# Nanobody variants against ribonuclease VapC

The target is bacterial ribonuclease VapC: MRRIAIDTNIYISFKLNDQNVVEALRDCDLIGVDITVIAELFSGFSLGAKEKKNRQELEAFLNTPRVEVLLHDLETADYYALIVKKLKAKGRPIPTNDIWIAANAMKHGLALYSFDNHFEEIEGLLLLSTIRNDA

The starting nanobody, numbered sequentially along its chain, is: EVQLVESGGGLVQPGGSLTLSCAASGFTFIPYIMAWYRQAPGKKRELVAGINFYGWTEYADSVKGRFTISRDNAKNSVYLQMNSLRAEDTAVYYCAALQKSSRGRPRRDYWGQGTLVTVSS

Modelled complex:
């Protein structure tokens, strides 16, 4: 039984009815949505023509019993600092928001579901295995 | 004014079928989990089935395989198809609109008045 975190693009793909994403999310026992992901979605909605509808639909998703909003705390910050240290040692910069998402997924023991290969650079982060664009 | 109006209850023989309907008005329907609860005389109210905007469902173990919840977001309506009814399904059935508690926002649940389903032996 899968316990995962998702990033912004996975939520958007779900909303666009990507069948691989829809099926993957249906099979999960817990879906974590970091507060950073929610902030990115709100920001994107405010720039578009359908902000109210998009917010209502996100609320419906977040209101689902197996979907949990993941907040940041001091332990999340500890994971963040560890990730930054290791990425600097490798010379592999990653966007700040992605580091927060990864840190909180690690803190909660969740596998991250994402299309972004940046997350492969983060040691200790569990990634959900997916069929590479040939499904 | 928030309203949840149930219909479709009645008397049915064991093994029979009924469809319950719930029409919702007076609130934003999309973000709510819509659910059916039931209460038999002398018993606590229990969850029967729930469904969210995306069609994701949950069922009580006692009704799995016999009951199907569905939702029409365009009509702000929710339905309960009840098949293979048994005497123990006799209860008042309530439509409910539920939200999870969220930080800094009071939880608000809405309830219908109920519709009686009697399965006579």

All structures and binding outcomes described here are computed predictions, not measurements.

1. Leu98Ser, in the binder's CDR3, ranks worse than the starting design, which remains the incumbent. Leu98 hydrogen-bonds to target Asn63 through its backbone, whereas the serine variant cannot be placed reliably on the target. Serine offers the same backbone groups, so that contact does not explain the loss. The leucine side chain may instead help to hold the loop in shape.

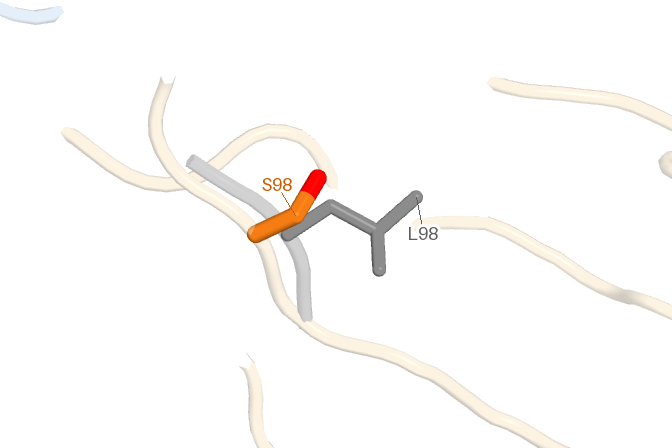
Leu98Ser, with the old side chain in gray and the new in orange; target residues, blue in the close-ups, are too distant to be drawn here. In every panel, a dashed line is a polar contact in that particular model; the description keeps to bonds found in a majority of the models.

2. Ile33Val, in CDR1, improves predicted binding. Isoleucine rests against target Asn63 and Pro65, where a helix gives way to a loop, while valine touches only Asn63. Shedding a contact does not itself account for the gain, though a smaller side chain that is still branched and nonpolar may fit more easily. This design becomes the incumbent.

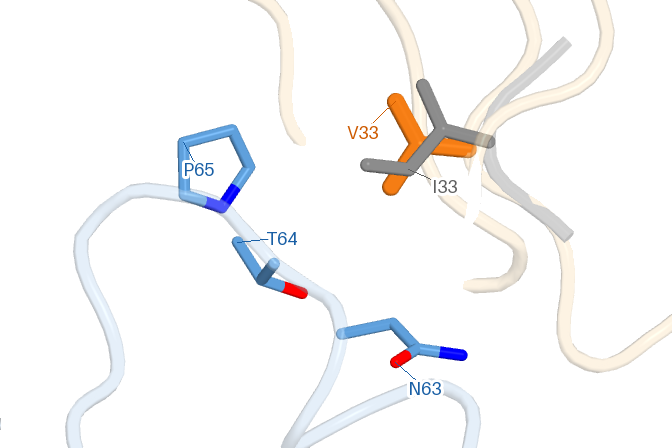
Ile33Val beside target Asn63, Thr64 and Pro65.

3. With Tyr54Leu, in CDR2, predicted binding is far weaker. The tyrosine lies against target Phe14, Lys15, Ala60 and Phe61, and hydrogen-bonds to Lys15 and the backbone of Glu57. The leucine variant has no dependable binding mode. Leucine is hydrophobic but has neither a flat ring nor a hydroxyl, which suggests that hydrophobicity alone does not satisfy this site.

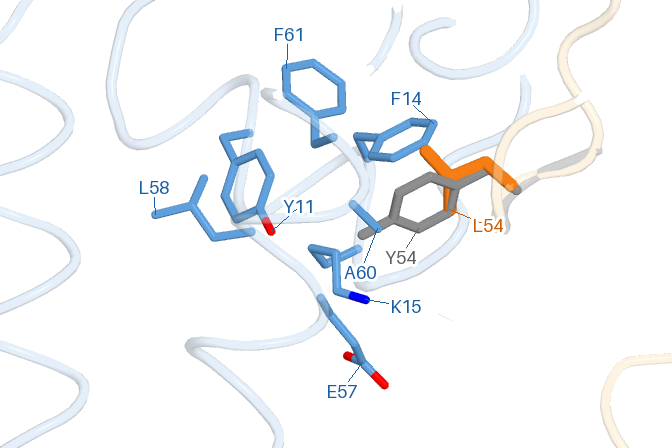
Tyr54Leu laid onto the earlier design's pose, among target Phe14, Lys15, Glu57, Ala60 and Phe61.

4. Lys100Arg, in CDR3, ranks far worse than the incumbent. Lys100 lies along target Asn63 and bonds to it through its own backbone. It also hydrogen-bonds to the target backbone at Thr64, Pro65 and Val67 and forms a salt bridge with Glu68. With arginine the modelled complex becomes uncertain. The charge is conserved, so the likely difficulty is geometric: a broad guanidinium group replaces a compact ammonium group.

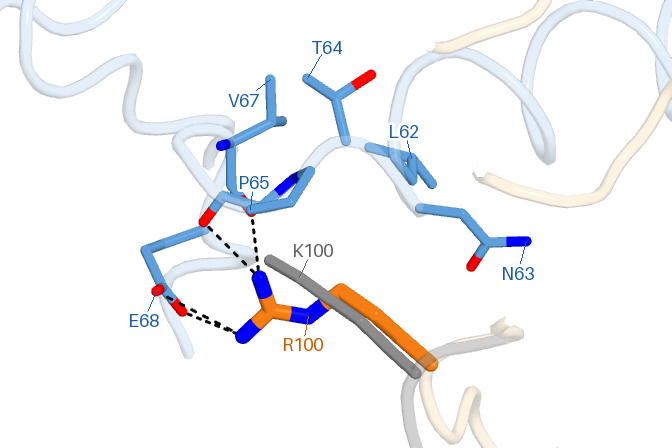
Lys100Arg with target Asn63, Thr64, Pro65, Val67 and Glu68.

5. The predicted effect of Phe53Leu, in CDR2, is strongly negative. Phe53 covers Glu57 and Ala60, about a turn apart on a target helix, and no convincing arrangement emerges for the leucine variant. Alanine's small side chain may leave a shallow surface that a flat ring covers better than a branched aliphatic group does.

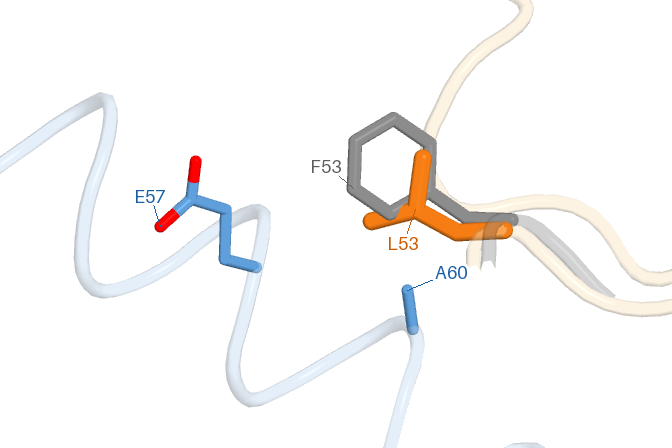
Phe53Leu next to target Glu57 and Ala60.

6. Pro31Ile, in CDR1, greatly reduces predicted binding. The proline sits against target Glu59, and its backbone hydrogen-bonds to Asn63. The isoleucine variant is placed too uncertainly for its contacts to be read. Proline's ring restricts the backbone and may hold CDR1 in a suitable conformation, although the extra bulk of isoleucine could also be responsible.

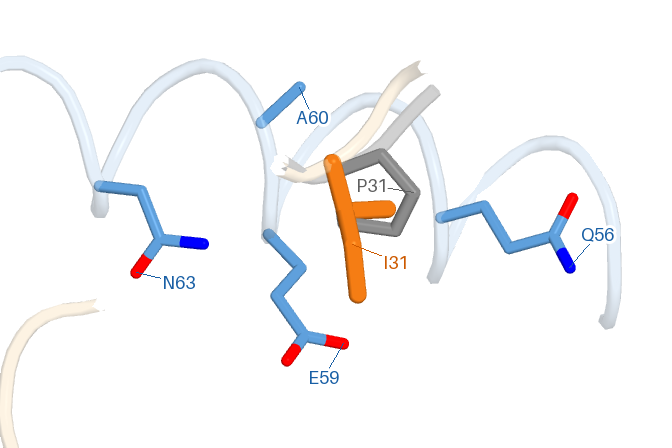
Pro31Ile with target Gln56, Glu59, Ala60 and Asn63.

7. With Ser101Tyr, in CDR3, predicted binding is far stronger. Serine has no persistent contact with the target. Tyrosine reaches target Leu62 on the helix and Val69 on a strand, hydrogen-bonds to Glu68 and the Val69 backbone, and bonds through its own backbone to Asn63. This blend of nonpolar packing and polar bonding probably supplies the gain. Elsewhere, binder Lys100 stops packing against target Pro65, and binder Arg103 comes up against the like-charged target Arg55. The design, carrying Val33 and Tyr101, becomes the incumbent.

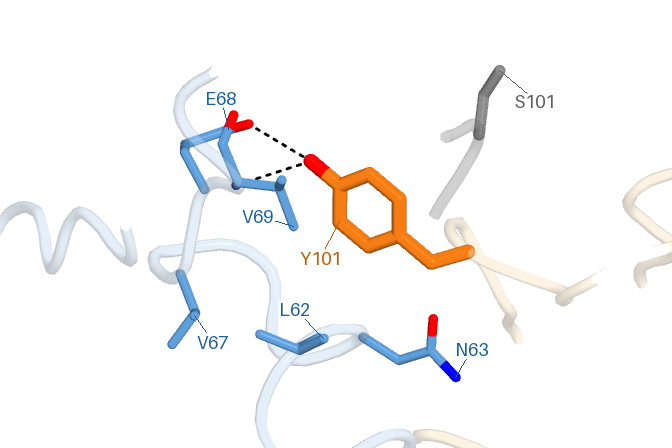
Ser101Tyr, with the old binder laid onto the new pose, near target Leu62, Asn63, Glu68 and Val69.

8. Tyr54Lys ranks far worse. The incumbent's tyrosine still packs among target Phe14, Lys15, Ala60 and Phe61 and keeps its hydrogen bonds, while the lysine variant yields no trustworthy complex. A flexible, charged chain is probably a poor replacement for a ring beside phenylalanines, and the positive charge of target Lys15 may add repulsion.

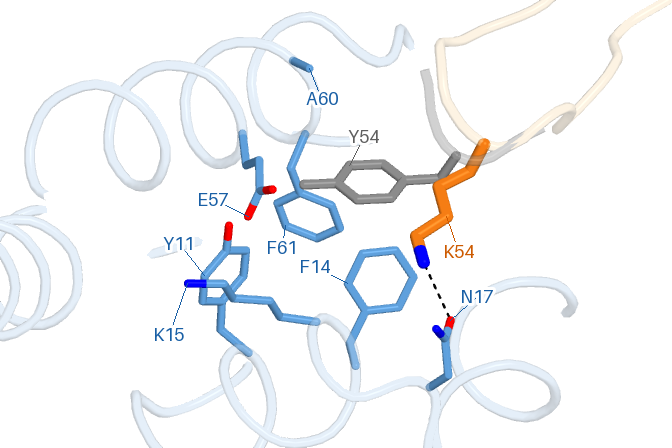
Tyr54Lys among target Phe14, Lys15, Glu57, Ala60 and Phe61.

9. Tyr54Leu, now made in the presence of Tyr101, again leaves predicted binding far weaker. The ring that meets target Phe14 and Phe61 is removed along with its hydroxyl, and the binder's position is once more unresolved. The added CDR3 contacts apparently cannot compensate for the loss of this CDR2 anchor.

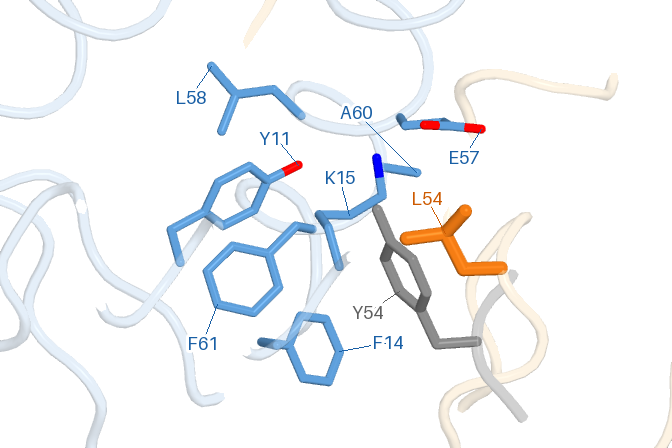
Tyr54Leu with target Phe14, Lys15, Glu57, Ala60 and Phe61.

10. Predicted binding is reduced by Tyr101Pro. Proline holds no lasting contact with the target, so the packing against Leu62 and Val69 disappears together with the hydrogen bonds from this position. Binder Lys100 regains its packing against target Pro65, and binder Arg103 leaves target Arg55. The pattern largely reverses design 7, supporting the inference that the gain there comes from the tyrosine's own contacts.

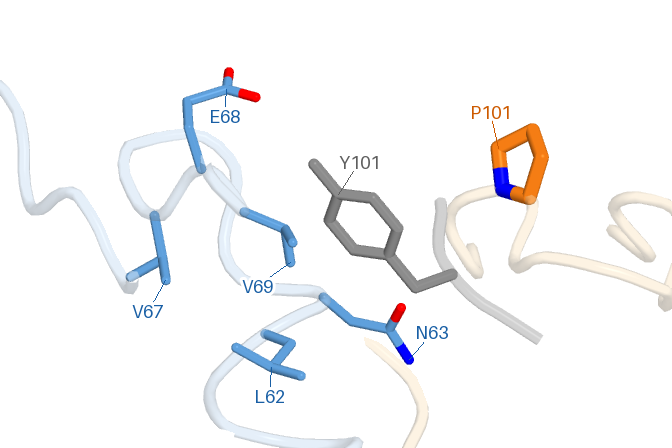
Tyr101Pro near target Leu62, Asn63, Glu68 and Val69.

11. Lys100Arg, this time next to Tyr101, ranks worse than the incumbent. The penalty is milder than in design 4, and the contacts can now be read. Arginine keeps lysine's hydrogen-bond partners and the salt bridge to target Glu68, and adds packing against Pro65. Binder Arg105 gains a salt bridge to target Glu59, but Tyr101 loses its bond to the backbone of target Val69. The larger group may disturb its neighbour; a longer roster of contacts need not mean a better fit.

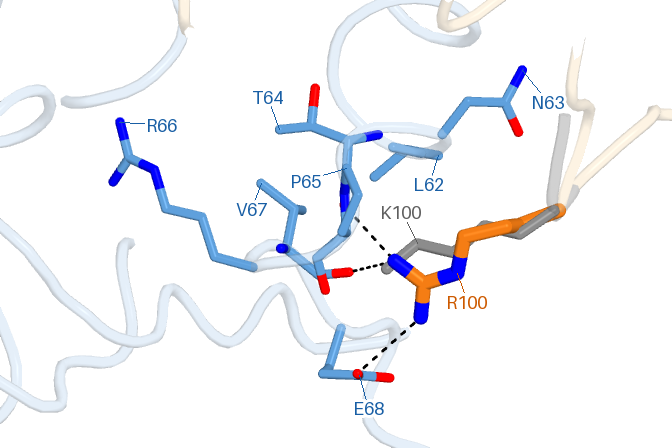
Lys100Arg beside the target segment from Leu62 to Glu68.

12. Tyr54Arg has a strongly negative predicted effect. Where tyrosine packs against target Phe14 and Phe61 and bonds to Lys15 and the Glu57 backbone, arginine gives no well-defined complex. Its tip is planar and can donate hydrogen bonds, but it is charged and sits on a long, flexible chain. Taken with leucine and lysine, the result suggests a site suited to an uncharged aromatic ring with a polar end.

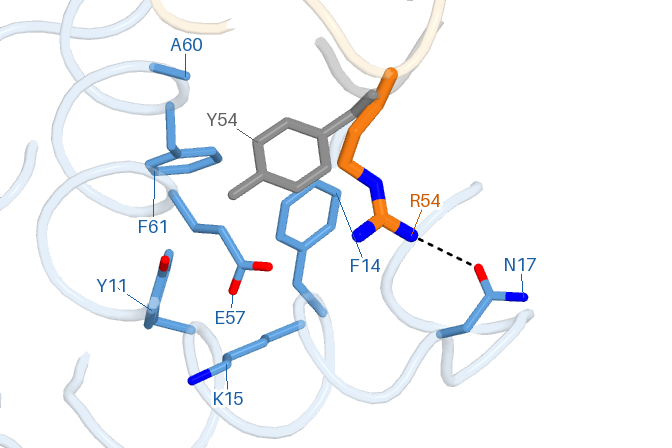
Tyr54Arg surrounded by target Phe14, Lys15, Glu57, Ala60 and Phe61.

13. Arg103Leu, in CDR3, ranks better. Arginine presses against target Arg55, bringing positive charges together. Leucine instead lies against target Phe42 and Glu59, and its backbone hydrogen-bonds to Glu59. Binder Ile30 also gains contact with target Glu57, and binder Arg105 forms a salt bridge with Glu59. Relief of repulsion and new nonpolar packing are both plausible causes, and this substitution cannot separate them. Leu103 joins Val33 and Tyr101 in the new incumbent.

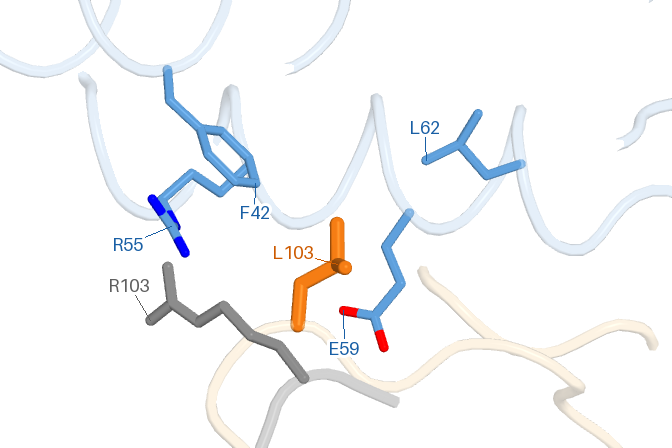
Arg103Leu with target Phe42, Arg55, Glu59 and Leu62.

14. Trp56Ser, in CDR2, makes predicted binding far weaker. The indole spans a largely hydrophobic patch formed by target Phe14, Leu25, Ile31, Phe61, Thr64 and Arg66. Serine makes only a hydrogen bond to Arg66, and binder Tyr54 loses its bond to target Lys15. The small polar side chain presumably leaves most of the patch uncovered, a cost that its new bond does not repay.

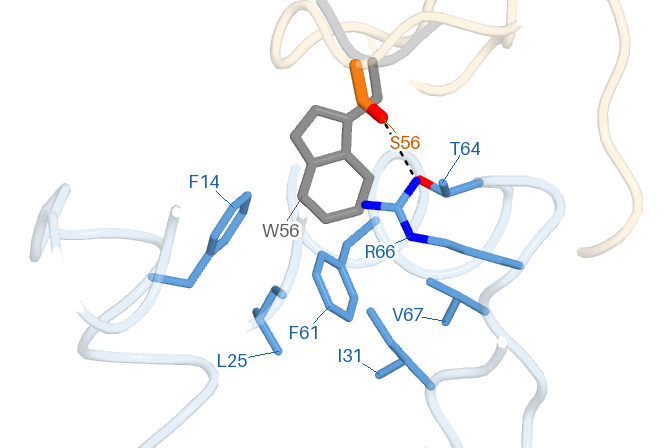
Trp56Ser against target Phe14, Leu25, Ile31, Phe61, Thr64 and Arg66.

15. With Val33Asp, the design ranks far worse. Valine's contact with target Asn63 gives way to an aspartate contact with Pro65. Binder Gln99 gains a hydrogen bond to target Glu59, while binder Ile30 parts from target Glu57. Aspartate probably pays to shed water from its carboxylate without finding a charged partner. Of the residues compared at this position, the small nonpolar one fares best.

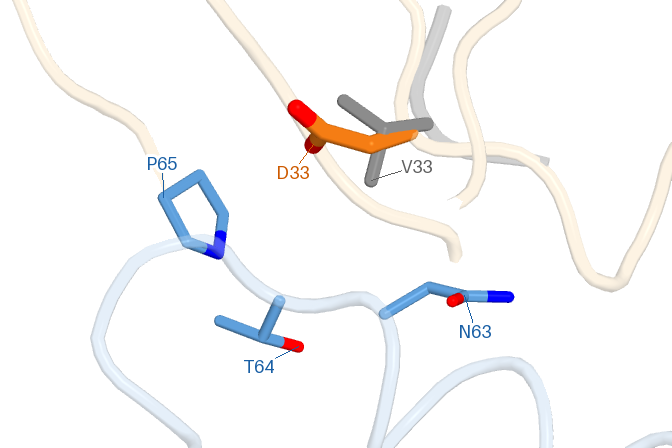
Val33Asp beside target Asn63, Thr64 and Pro65.

16. Ser102Asp, in CDR3, leaves predicted binding essentially unchanged. Serine only grazes target Glu59, and aspartate makes no consistent contact, as might be expected at the edge of an interface. Binder Leu103 loses its packing against target Phe42 and its backbone bond to Glu59 at no evident cost, which hints that these contacts are not the main source of the gain in design 13. The incumbent keeps Ser102.

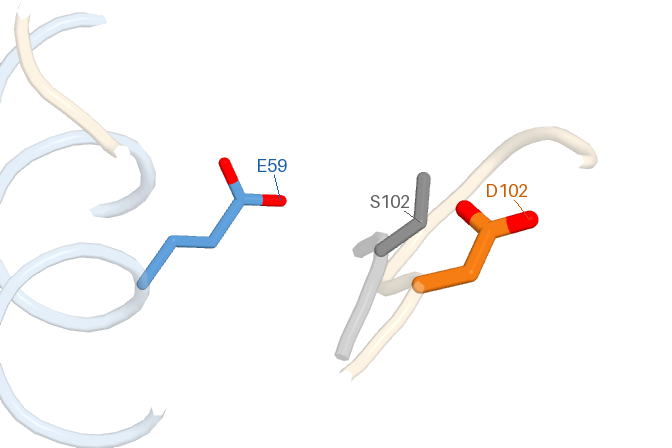
Ser102Asp near target Glu59.

17. The predicted effect of Arg105Asn, in CDR3, is about neutral. Arginine's salt bridge to target Glu59 is lost and asparagine finds no regular partner, but binder Gln99 gains a hydrogen bond to the same glutamate. That exchange may compensate, or the salt bridge may contribute little, as is common for ion pairs exposed to water. The substitution is not carried forward.

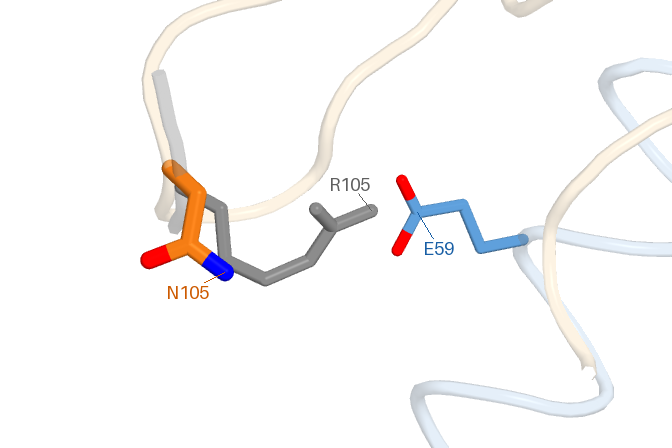
Arg105Asn with target Glu59.

18. Phe53Glu sharply reduces predicted binding. The ring that covers target Glu57 and Ala60 is removed, and the variant cannot be positioned with any certainty. Glutamate could be repelled by Glu57, but uncharged leucine also fares badly here, so loss of the broad aromatic surface is the simpler explanation for both results.

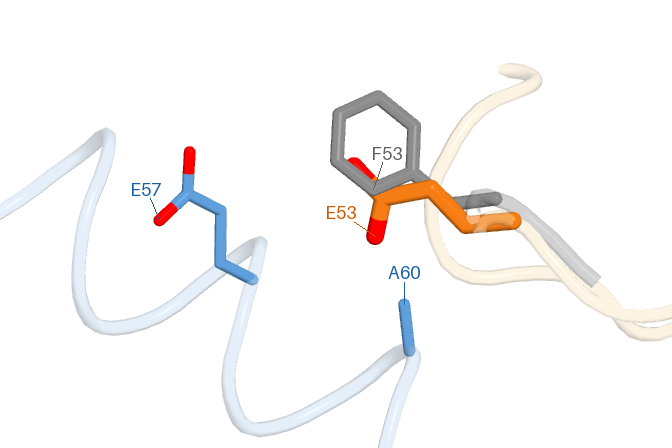
Phe53Glu next to target Glu57 and Ala60.

The best of the series is design 13, which carries Ile33Val, Ser101Tyr and Arg103Leu. It ranks far better than the starting nanobody, and its interface is predicted with confidence.

Its sequence is: EVQLVESGGGLVQPGGSLTLSCAASGFTFIPYVMAWYRQAPGKKRELVAGINFYGWTEYADSVKGRFTISRDNAKNSVYLQMNSLRAEDTAVYYCAALQKYSLGRPRRDYWGQGTLVTVSS

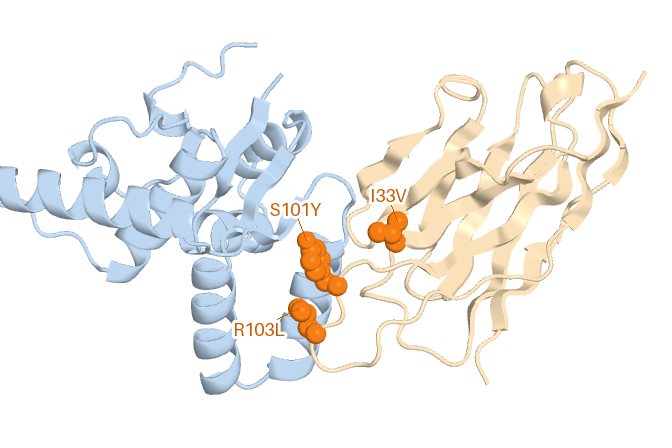
The whole final complex, with the target in pale blue, the binder in pale orange and the side chains of Val33, Tyr101 and Leu103 as orange spheres.

Against this target, the predictions favor a binder that grips the helix ending at Asn63, the loop and strand that follow it, and the neighbouring hydrophobic patch. In CDR2 they favor aromatic side chains: Phe53 over target Glu57 and Ala60, Tyr54 against Phe14 and Phe61 with hydrogen bonds to Lys15 and the Glu57 backbone, and Trp56 across the patch that extends to Leu25 and Ile31. Every replacement tried at these positions ranks far worse, although none of them is aromatic.

In CDR3, the preferred residues are lysine at 100, facing the target's loop backbone and Glu68; tyrosine at 101, reaching target Leu62 and Val69; and nonpolar leucine at 103. Leu98 is also worth keeping, possibly for the shape of the loop. In CDR1, the predictions favor proline at 31 and a small nonpolar residue at 33, both beside target Asn63. Binder positions 102 and 105 each tolerate the substitution tried and appear to offer the most freedom.

The predictions weigh against removing the CDR2 rings, putting a carboxylate at position 33, or bringing a positive charge up to target Arg55. They also caution against treating similar residues as interchangeable: valine ranks above isoleucine at 33, and lysine ranks above arginine at 100 in both backgrounds examined.